# Designing a minibinder against a carboxymuconolactone decarboxylase-like protein

The target is a bacterial protein containing a carboxymuconolactone decarboxylase-like domain, and the sequence shown may be just one domain of it.

Target sequence: MTLVRPKSREQLPETEPIFSMVEASMGFVPTSMLTMAHWPELLQTFGAFAGNVLNSGKVDPGLKQLIAFVISNSAGCRYCQAHTSHSAAKRGVSVEKINAAFEFETSDLFDEAERAALRVALHAGMVPNAVEPTHMAALNEHYTARQCVEIVAVISLFGYLNRWNDTMASTLEDKPVSFASTNLPSWEIGKHA

The site is almost entirely helical, with a mix of nonpolar, polar and charged side chains. Facing it is a three-helix minibinder of 63 residues.

Starting binder sequence: RTLDELKAIGEKAASKVLEPDLVKEFMKEWKDYLAKNGYTDKDFDEAATIFMNMYYEQKKRKR

In silico complex, binder last:
């Protein structure tokens, strides 16, 4: 299936700090990172970037994962759909809200600030990118410049990961598969088995 | 918890752990310790990110 076989953790002891932190935070080590480990310097810079984007800053971590879920659905990445829905739930987002995420314009589960962020994520995940000046203006009505940068950084990180995982056909890990198959009625594993 | 407090905890952890093979057990014990002392998972995620950034910064200096 995949031409690039993921590394095992034992092969690169210098990458163990990244894997240990990710495992403690997420509950497993992503296949994407084990594949990146063929190039340890890439993995280290990616790990630092992703950690800063997802685990630090002024925007709520649960909202960050929900933004990532919406852009992953817009881009069609089933791997990232499973990961981001699992991570959103871990960060306190209800399954009901996750399943309503593409209904953000009409669902009472979302406030106007969340709608503005998810609207940018939805349009940013389209090819070609469909973000309009009005989308960014609405975002800036609810979020500071720093928070807008954080939101776009999440979108950009998952642009990288959507493209990586769909190009590599990354095999999905047991925890995100269990979560997505149980909780996301229309989700399918696709090429990530 | 304040950002300064989490930063201090993460930086202190990075100064104590230099060997990659010791990080795995340290990380598990550290997470358990923080949870028992009233730190949330969000607090841990932020402190752990600081730990990792400082760990690799220290390694780059050692070249």

All structures and binding effects here are computed by a model, not measured. Every swap is made in the binder, and each candidate is built from and compared with the working design, meaning the best one so far.

## The face of helix 3 and its surroundings

Binder Pro20 rests against target Pro13, binder Asp41 grazes target Lys90, and binder Ala48 sits on target Met21. Briefly, what do p.Pro20Leu, p.Asp41Arg and p.Ala48Gln together do to binding?

They greatly impair predicted binding and are dropped. The model cannot place this candidate reliably. Glutamine may be too long and polar for the spot against target Met21, and arginine may repel target Lys90, but no swap can be singled out.

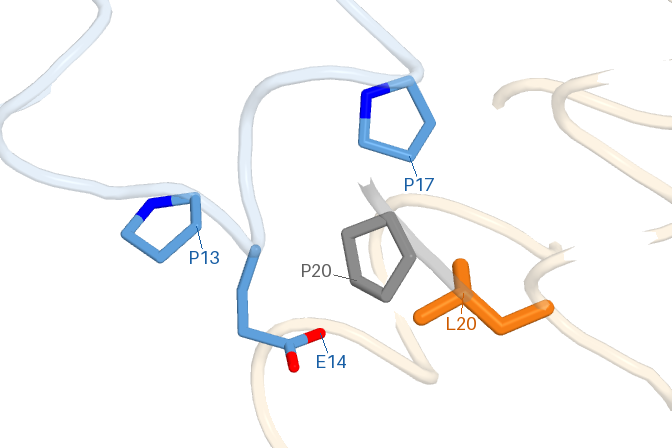
The p.Pro20Leu swap is overlaid on the earlier pose near target Pro13, Glu14 and Pro17, with the old side chain gray, the new one orange and target residues blue. These views use one predicted model apiece and draw its polar contacts as dashes; only those that persist from model to model count as bonds in the text.

On helix 3, binder Thr49 touches target Gly51 and hydrogen-bonds to target Asn55. Is p.Thr49Ser affinity-enhancing, affinity-reducing or affinity-neutral?

Affinity-reducing, by prediction, so the working design keeps threonine. No dependable pose emerges. Serine retains the hydroxyl but lacks a methyl group, which may supply useful packing in this version of the binder.

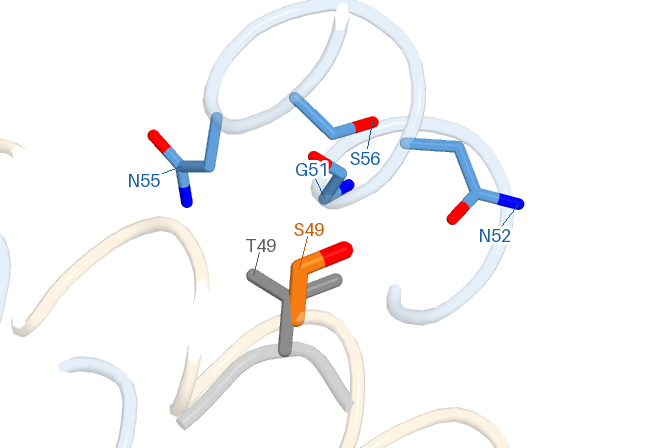
The p.Thr49Ser swap is shown with target Gly51, Asn52, Asn55 and Ser56.

Binder Tyr56 lies against target Pro17, Ile18 and Gln44 and hydrogen-bonds to the backbone of target Glu14. What is the verdict on p.Tyr56Asn?

Highly detrimental to modelled binding, and the swap is discarded. The bound arrangement becomes uncertain. Short, polar asparagine probably cannot cover the nonpolar surface that the tyrosine ring reaches.

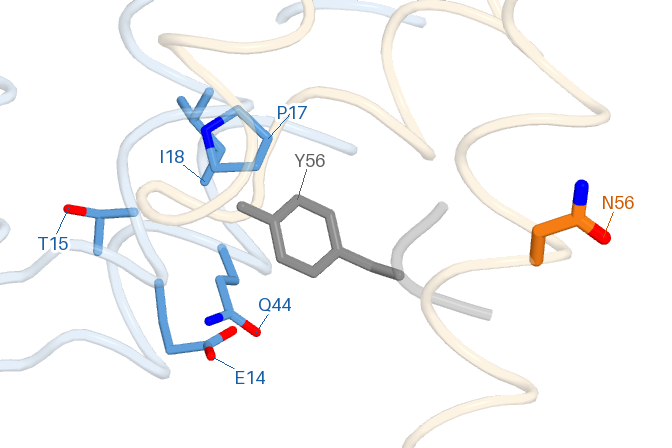
The p.Tyr56Asn swap is overlaid on the earlier pose near target Glu14, Pro17, Ile18 and Gln44.

Next door, binder Tyr55 leans on target Pro17. Is there any binding benefit from p.Tyr55Leu?

None. It is a predicted liability, and tyrosine stays. There is no trustworthy pose to inspect, but aromatic rings often stack well on proline, and branched leucine may be a poor substitute for that flat face.

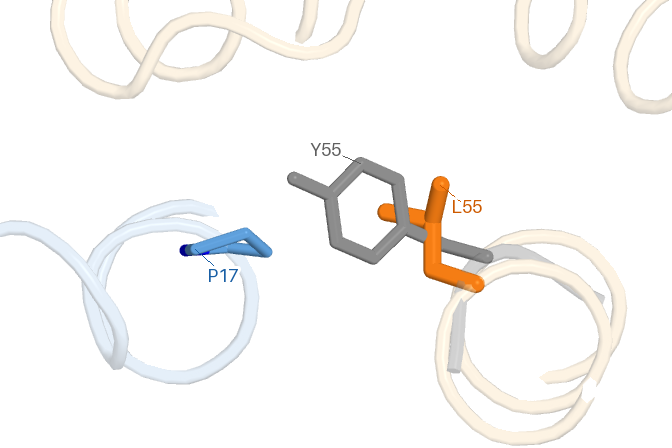
The p.Tyr55Leu swap appears beside target Pro17.

Binder Ala14, in helix 1, has no steady target contact, while binder Thr49 meets target Gly51 and Asn55. What is the binding outcome of p.Ala14Leu with p.Thr49Ser?

A reduction in computed binding, so neither is kept. The binder's placement is unresolved. Serine alone also sets this design back, so the result says little about leucine.

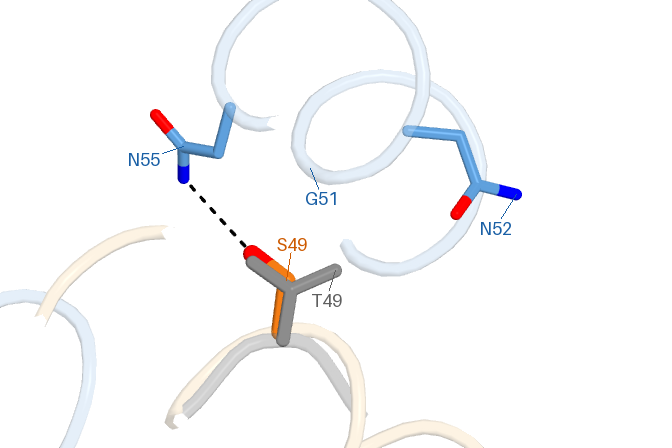
The p.Thr49Ser swap is drawn with target Gly51, Asn52 and Asn55.

## A binder loop and the polar patch around target Asn55

Binder Glu19 sits in the loop between helices 1 and 2, without a lasting contact to the target. Is binding worse or better with p.Glu19Pro?

Better, the model predicts, and the swap enters the working design. The proline makes no steady target contact either, so contacts do not explain the gain. Proline restricts backbone motion and may help hold the neighbouring helices in a useful arrangement.

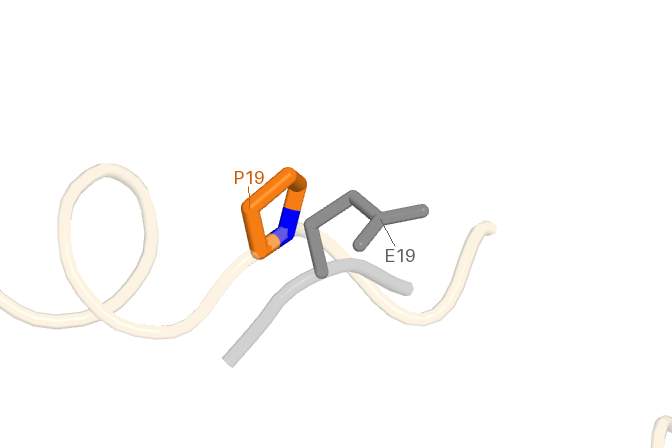
The p.Glu19Pro swap is shown with no target residue close enough to draw.

With that proline in place, binder Thr49 still touches target Gly51 and hydrogen-bonds to target Asn55. Briefly, what does p.Thr49Ser do to binding now?

It impairs predicted binding and is set aside. Serine keeps both the packing and the hydrogen bond, so no lost partner accounts for the decline. The missing methyl group may make the fit less snug in this setting.

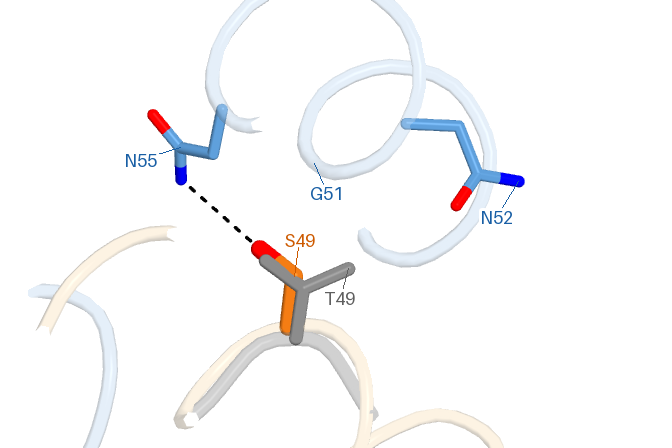
Target Gly51, Asn52 and Asn55 are drawn around the p.Thr49Ser swap.

Binder Asp45, on helix 3, hydrogen-bonds to target Ser25, touches target Asn55 and forms a salt bridge with target Arg91. Does p.Asp45His count as affinity-enhancing, affinity-reducing or affinity-neutral?

Strongly affinity-reducing in the model, so aspartate remains. The candidate finds no convincing position on the target. Histidine is bulkier and lacks the negative charge, so it probably forfeits the pairing with arginine.

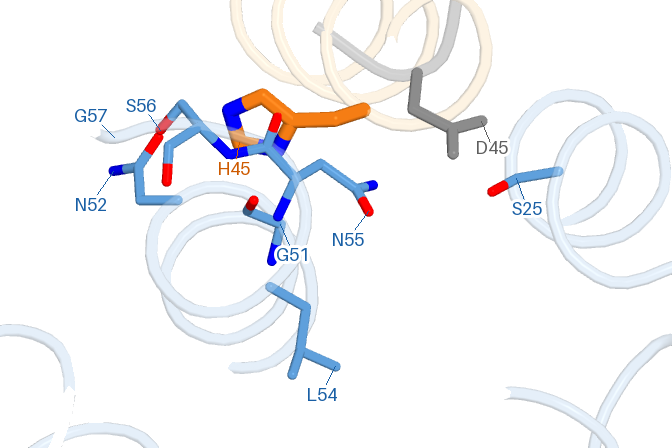
The p.Asp45His swap is overlaid on the earlier pose near target Ser25, Asn52, Asn55 and Ser56.

## Helices 2 and 3 across the site

Binder Lys24 lies near the like charge of target Arg9, binder Phe44 rests on target Ala24, and binder Glu46 brushes target Asn55 and Ser56. What is the verdict on p.Lys24Gly, p.Phe44Tyr and p.Glu46Trp together?

Very detrimental to expected binding, and all are dropped. The new contacts cannot be read with confidence. Glycine removes a possible repulsion but may loosen helix 2, while the larger aromatic side chains may fit poorly. Their separate effects are unknown.

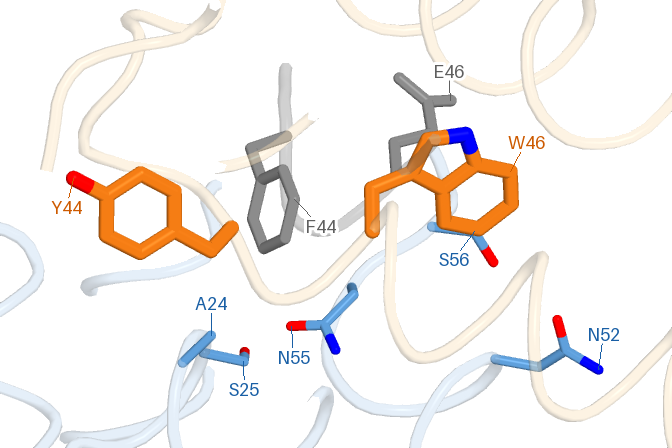
The p.Glu46Trp and p.Phe44Tyr swaps appear with target Ala24, Ser25, Asn52, Asn55 and Ser56.

Binder Lys24 is close to target Arg9, binder Asp45 engages target Ser25, Asn55 and Arg91, and binder Tyr55 covers target Pro17. Is there any binding benefit from combining p.Lys24Arg, p.Asp45Glu and p.Tyr55Gln?

None. The set is a major predicted liability and is rejected, with no reliable pose. Glutamate keeps the charge but may overshoot aspartate's partners, glutamine gives up an aromatic ring, and arginine leaves the like charges in place. Any of these could contribute.

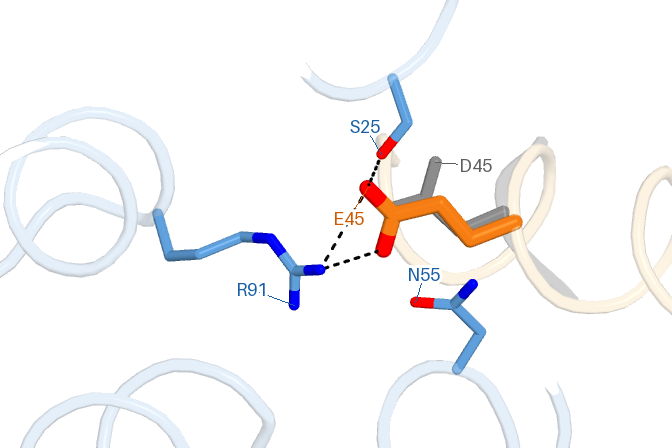
The p.Asp45Glu swap is shown with target Ser25, Asn55 and Arg91.

Binder Met52, midway along helix 3, nestles against target Ile18 and Met21. What is the binding outcome of p.Met52Asn?

A large reduction in modelled binding, so methionine stays. The model no longer settles on a bound arrangement. A short amide is probably a poor match for these greasy target residues, offering less reach and polar groups that are costly to bury.

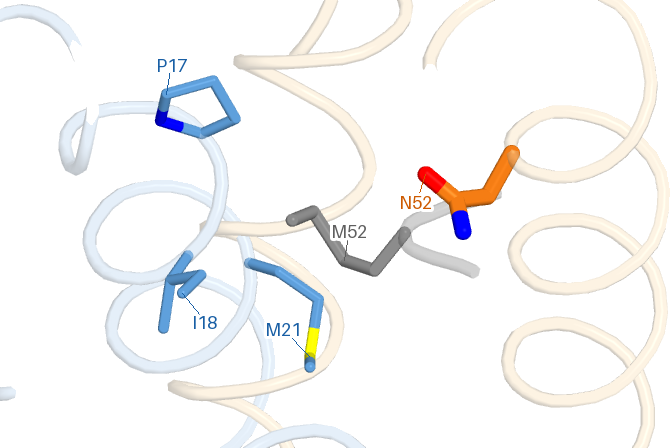
The p.Met52Asn swap is overlaid on the earlier pose beside target Pro17, Ile18 and Met21.

Binder Lys31 touches target Ala24, hydrogen-bonds to its backbone and lies near target Lys90. Binder Thr49 meets target Gly51 and Asn55, and binder Tyr55 meets target Pro17. Is binding worse or better with p.Lys31Trp, p.Thr49Tyr and p.Tyr55Trp?

Far worse, by prediction, and none is carried forward. The pose is too uncertain to interpret. All three swaps add bulk where the proteins already meet, so crowding is plausible, though it cannot be pinned on one position.

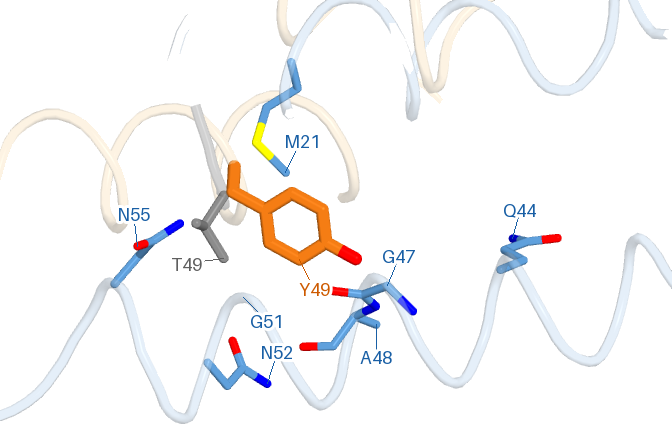
The p.Thr49Tyr swap is overlaid on the earlier pose near target Met21, Ala48, Gly51 and Asn55.

Binder Trp30 has no consistent target contact, binder Thr49 sits against target Gly51 and Asn55, and binder Lys59 only just reaches target Glu14. Briefly, how do p.Trp30Tyr, p.Thr49Ser and p.Lys59Ile affect binding?

They severely impair computed binding and are discarded. No clear placement results. The drop is larger than with serine alone, which suggests a cost from the other swaps, perhaps through altered packing within the binder or the loss of a positive charge near target Glu14.

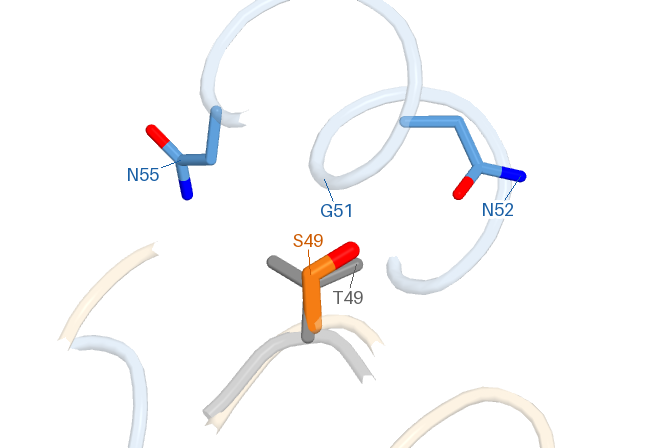
The p.Thr49Ser swap appears alongside target Gly51, Asn52 and Asn55.

Binder Lys7 in helix 1 and Gln58 in helix 3 make no steady target contacts, while binder Thr49 adjoins target Gly51 and Asn55. Is the combination of p.Lys7Tyr, p.Thr49Ser and p.Gln58Phe affinity-enhancing, affinity-reducing or affinity-neutral?

Strongly affinity-enhancing in the prediction, and all three swaps join the working design. Neither new aromatic residue steadily touches the target, and serine keeps threonine's contacts, but the pose shifts. In binder helix 1, Leu6 and Ile9 now meet target Met21, and binder Ala13 meets target Pro17. Binder Pro20 leaves target Pro13 and Glu16, and binder Val23 leaves target Pro17.

The new rings may change how the binder's helices pack, bringing helix 1 onto the nonpolar patch. The gain belongs to the combination and does not show that serine itself helps.

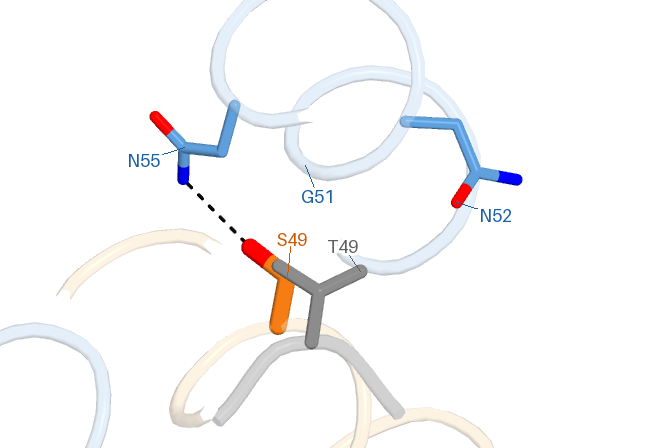
The p.Thr49Ser swap is pictured with target Gly51, Asn52 and Asn55.

## Along helix 3 and over to helix 1

In the shifted pose, binder Glu46 touches target Asn55 and Ser56 and hydrogen-bonds to the latter. What is the verdict on p.Glu46Arg?

About neutral for predicted binding, so the working design keeps glutamate. Arginine touches the same two residues without the hydrogen bond. Neither that bond nor the negative charge seems essential beside these uncharged partners.

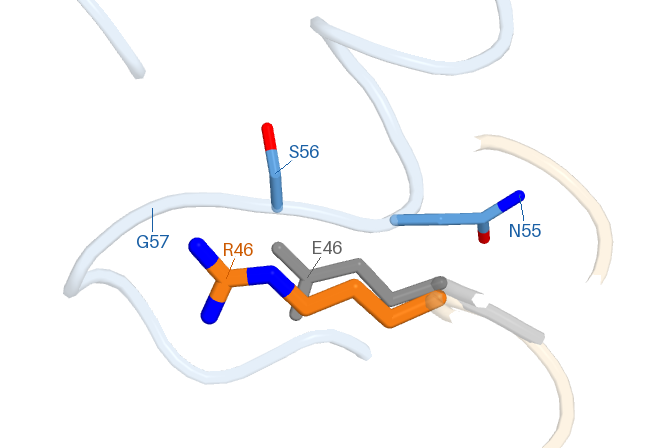
The p.Glu46Arg swap is shown with target Asn55, Ser56 and Gly57.

Binder Asp45 touches target Asn55, hydrogen-bonds to target Ser25 and pairs with target Arg91, while binder Phe51 lies across target Pro17 and Met21. Is there any binding benefit from p.Asp45Tyr with p.Phe51Leu?

None. The pair is a large liability in the model and is dropped. Tyrosine touches the same three residues but loses the hydrogen bond and salt bridge, whereas leucine keeps both of phenylalanine's partners. Binder Ala13, Trp30 and Met52 gain contacts with target Glu16, Met21 and Gly47, respectively. That added packing apparently cannot replace aspartate's polar interactions, although leucine may share the blame.

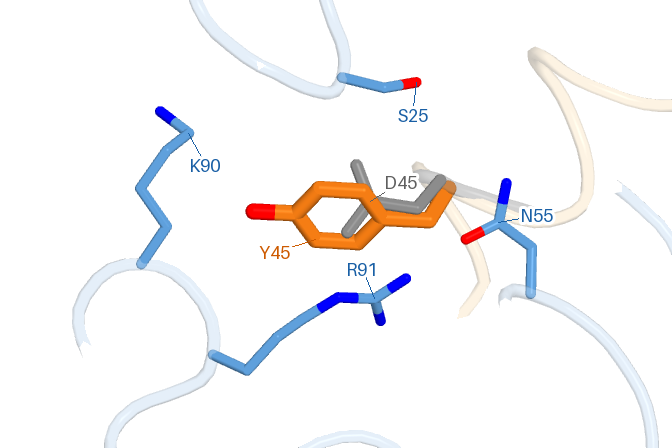
The p.Asp45Tyr swap is drawn with target Ser25, Asn55, Lys90 and Arg91.

Binder Tyr56 now rests only on target Gln44. What is the binding outcome of p.Tyr56Met?

No meaningful shift in expected binding, and tyrosine is retained. Methionine reaches target Ile18 as well as Gln44, while binder Asn53 loses contact with target Ala48. A long nonpolar side chain seems sufficient in this pose. Asparagine lacks that character, though its result comes from the starting design.

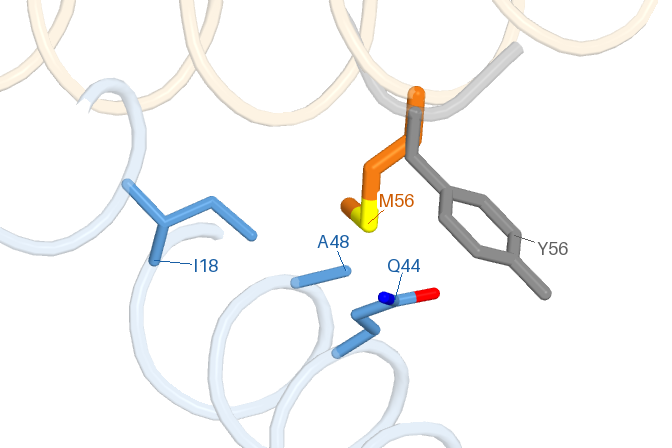
The p.Tyr56Met swap appears with target Ile18, Gln44 and Ala48.

Binder Ala14 now skims target Pro17, and binder Leu22 in helix 2 has no stable target contact. Is binding worse or better with p.Ala14Leu and p.Leu22Asp?

Better, as computed, and both enter the working design. The new leucine settles against target Pro17, while the aspartate has no steady target partner. Binder Trp30 gains contact with target Met21 and binder Tyr55 hydrogen-bonds to the backbone of target Glu14, a residue that binder Val17 no longer touches. With helix 1 at the interface, leucine plausibly fills space that alanine leaves open, but the two swaps are not tested separately here.

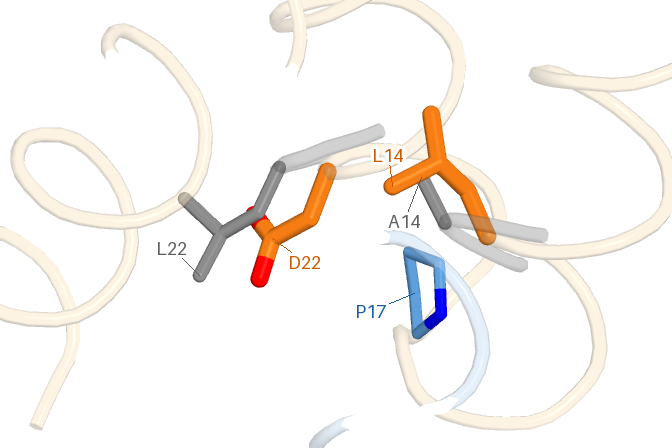
The p.Ala14Leu and p.Leu22Asp swaps are shown with target Pro17.

## The interface as a whole

That candidate is the best overall, with far better predicted binding than the start and a confidently modelled interface. It carries p.Lys7Tyr, p.Ala14Leu, p.Glu19Pro, p.Leu22Asp, p.Thr49Ser and p.Gln58Phe.

Final binder sequence: RTLDELYAIGEKALSKVLPPDDVKEFMKEWKDYLAKNGYTDKDFDEAASIFMNMYYEFKKRKR

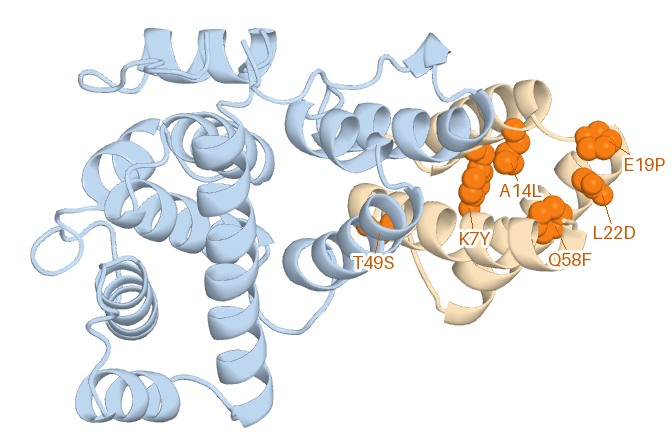
The whole final complex is shown with the target pale blue, the binder pale orange and the side chains that differ from the start as orange spheres.

The predictions favor broad nonpolar cover over target Pro17, Ile18, Met21 and Ala24. The binder supplies it through Phe44, Ala48, Phe51, Met52 and Tyr55 on helix 3, Trp30 on helix 2, and Leu6, Ile9, Ala13, Leu14 and Val17 on helix 1. Single swaps support methionine at binder position 52, tyrosine at 55, and a large, mostly nonpolar residue such as tyrosine or methionine at 56.

Beside that patch, they favor aspartate at binder position 45 to engage target Ser25 and Arg91. Binder position 49 reaches target Asn55 with a small hydroxyl side chain, and threonine is preferred in direct comparisons even though the final design carries serine. Binder position 46 accepts glutamate or arginine. Away from the contact surface, the predictions favor binder Pro19, while binder Tyr7, Asp22 and Phe58 are supported only as parts of combinations.

The clearest things to avoid, by these predictions, are short polar residues at binder positions 52 and 56, loss of the ring at 55, and replacement of the aspartate at 45. Extra bulk at binder positions 48 and 49 is also suspect, though that evidence comes only from candidates with several swaps.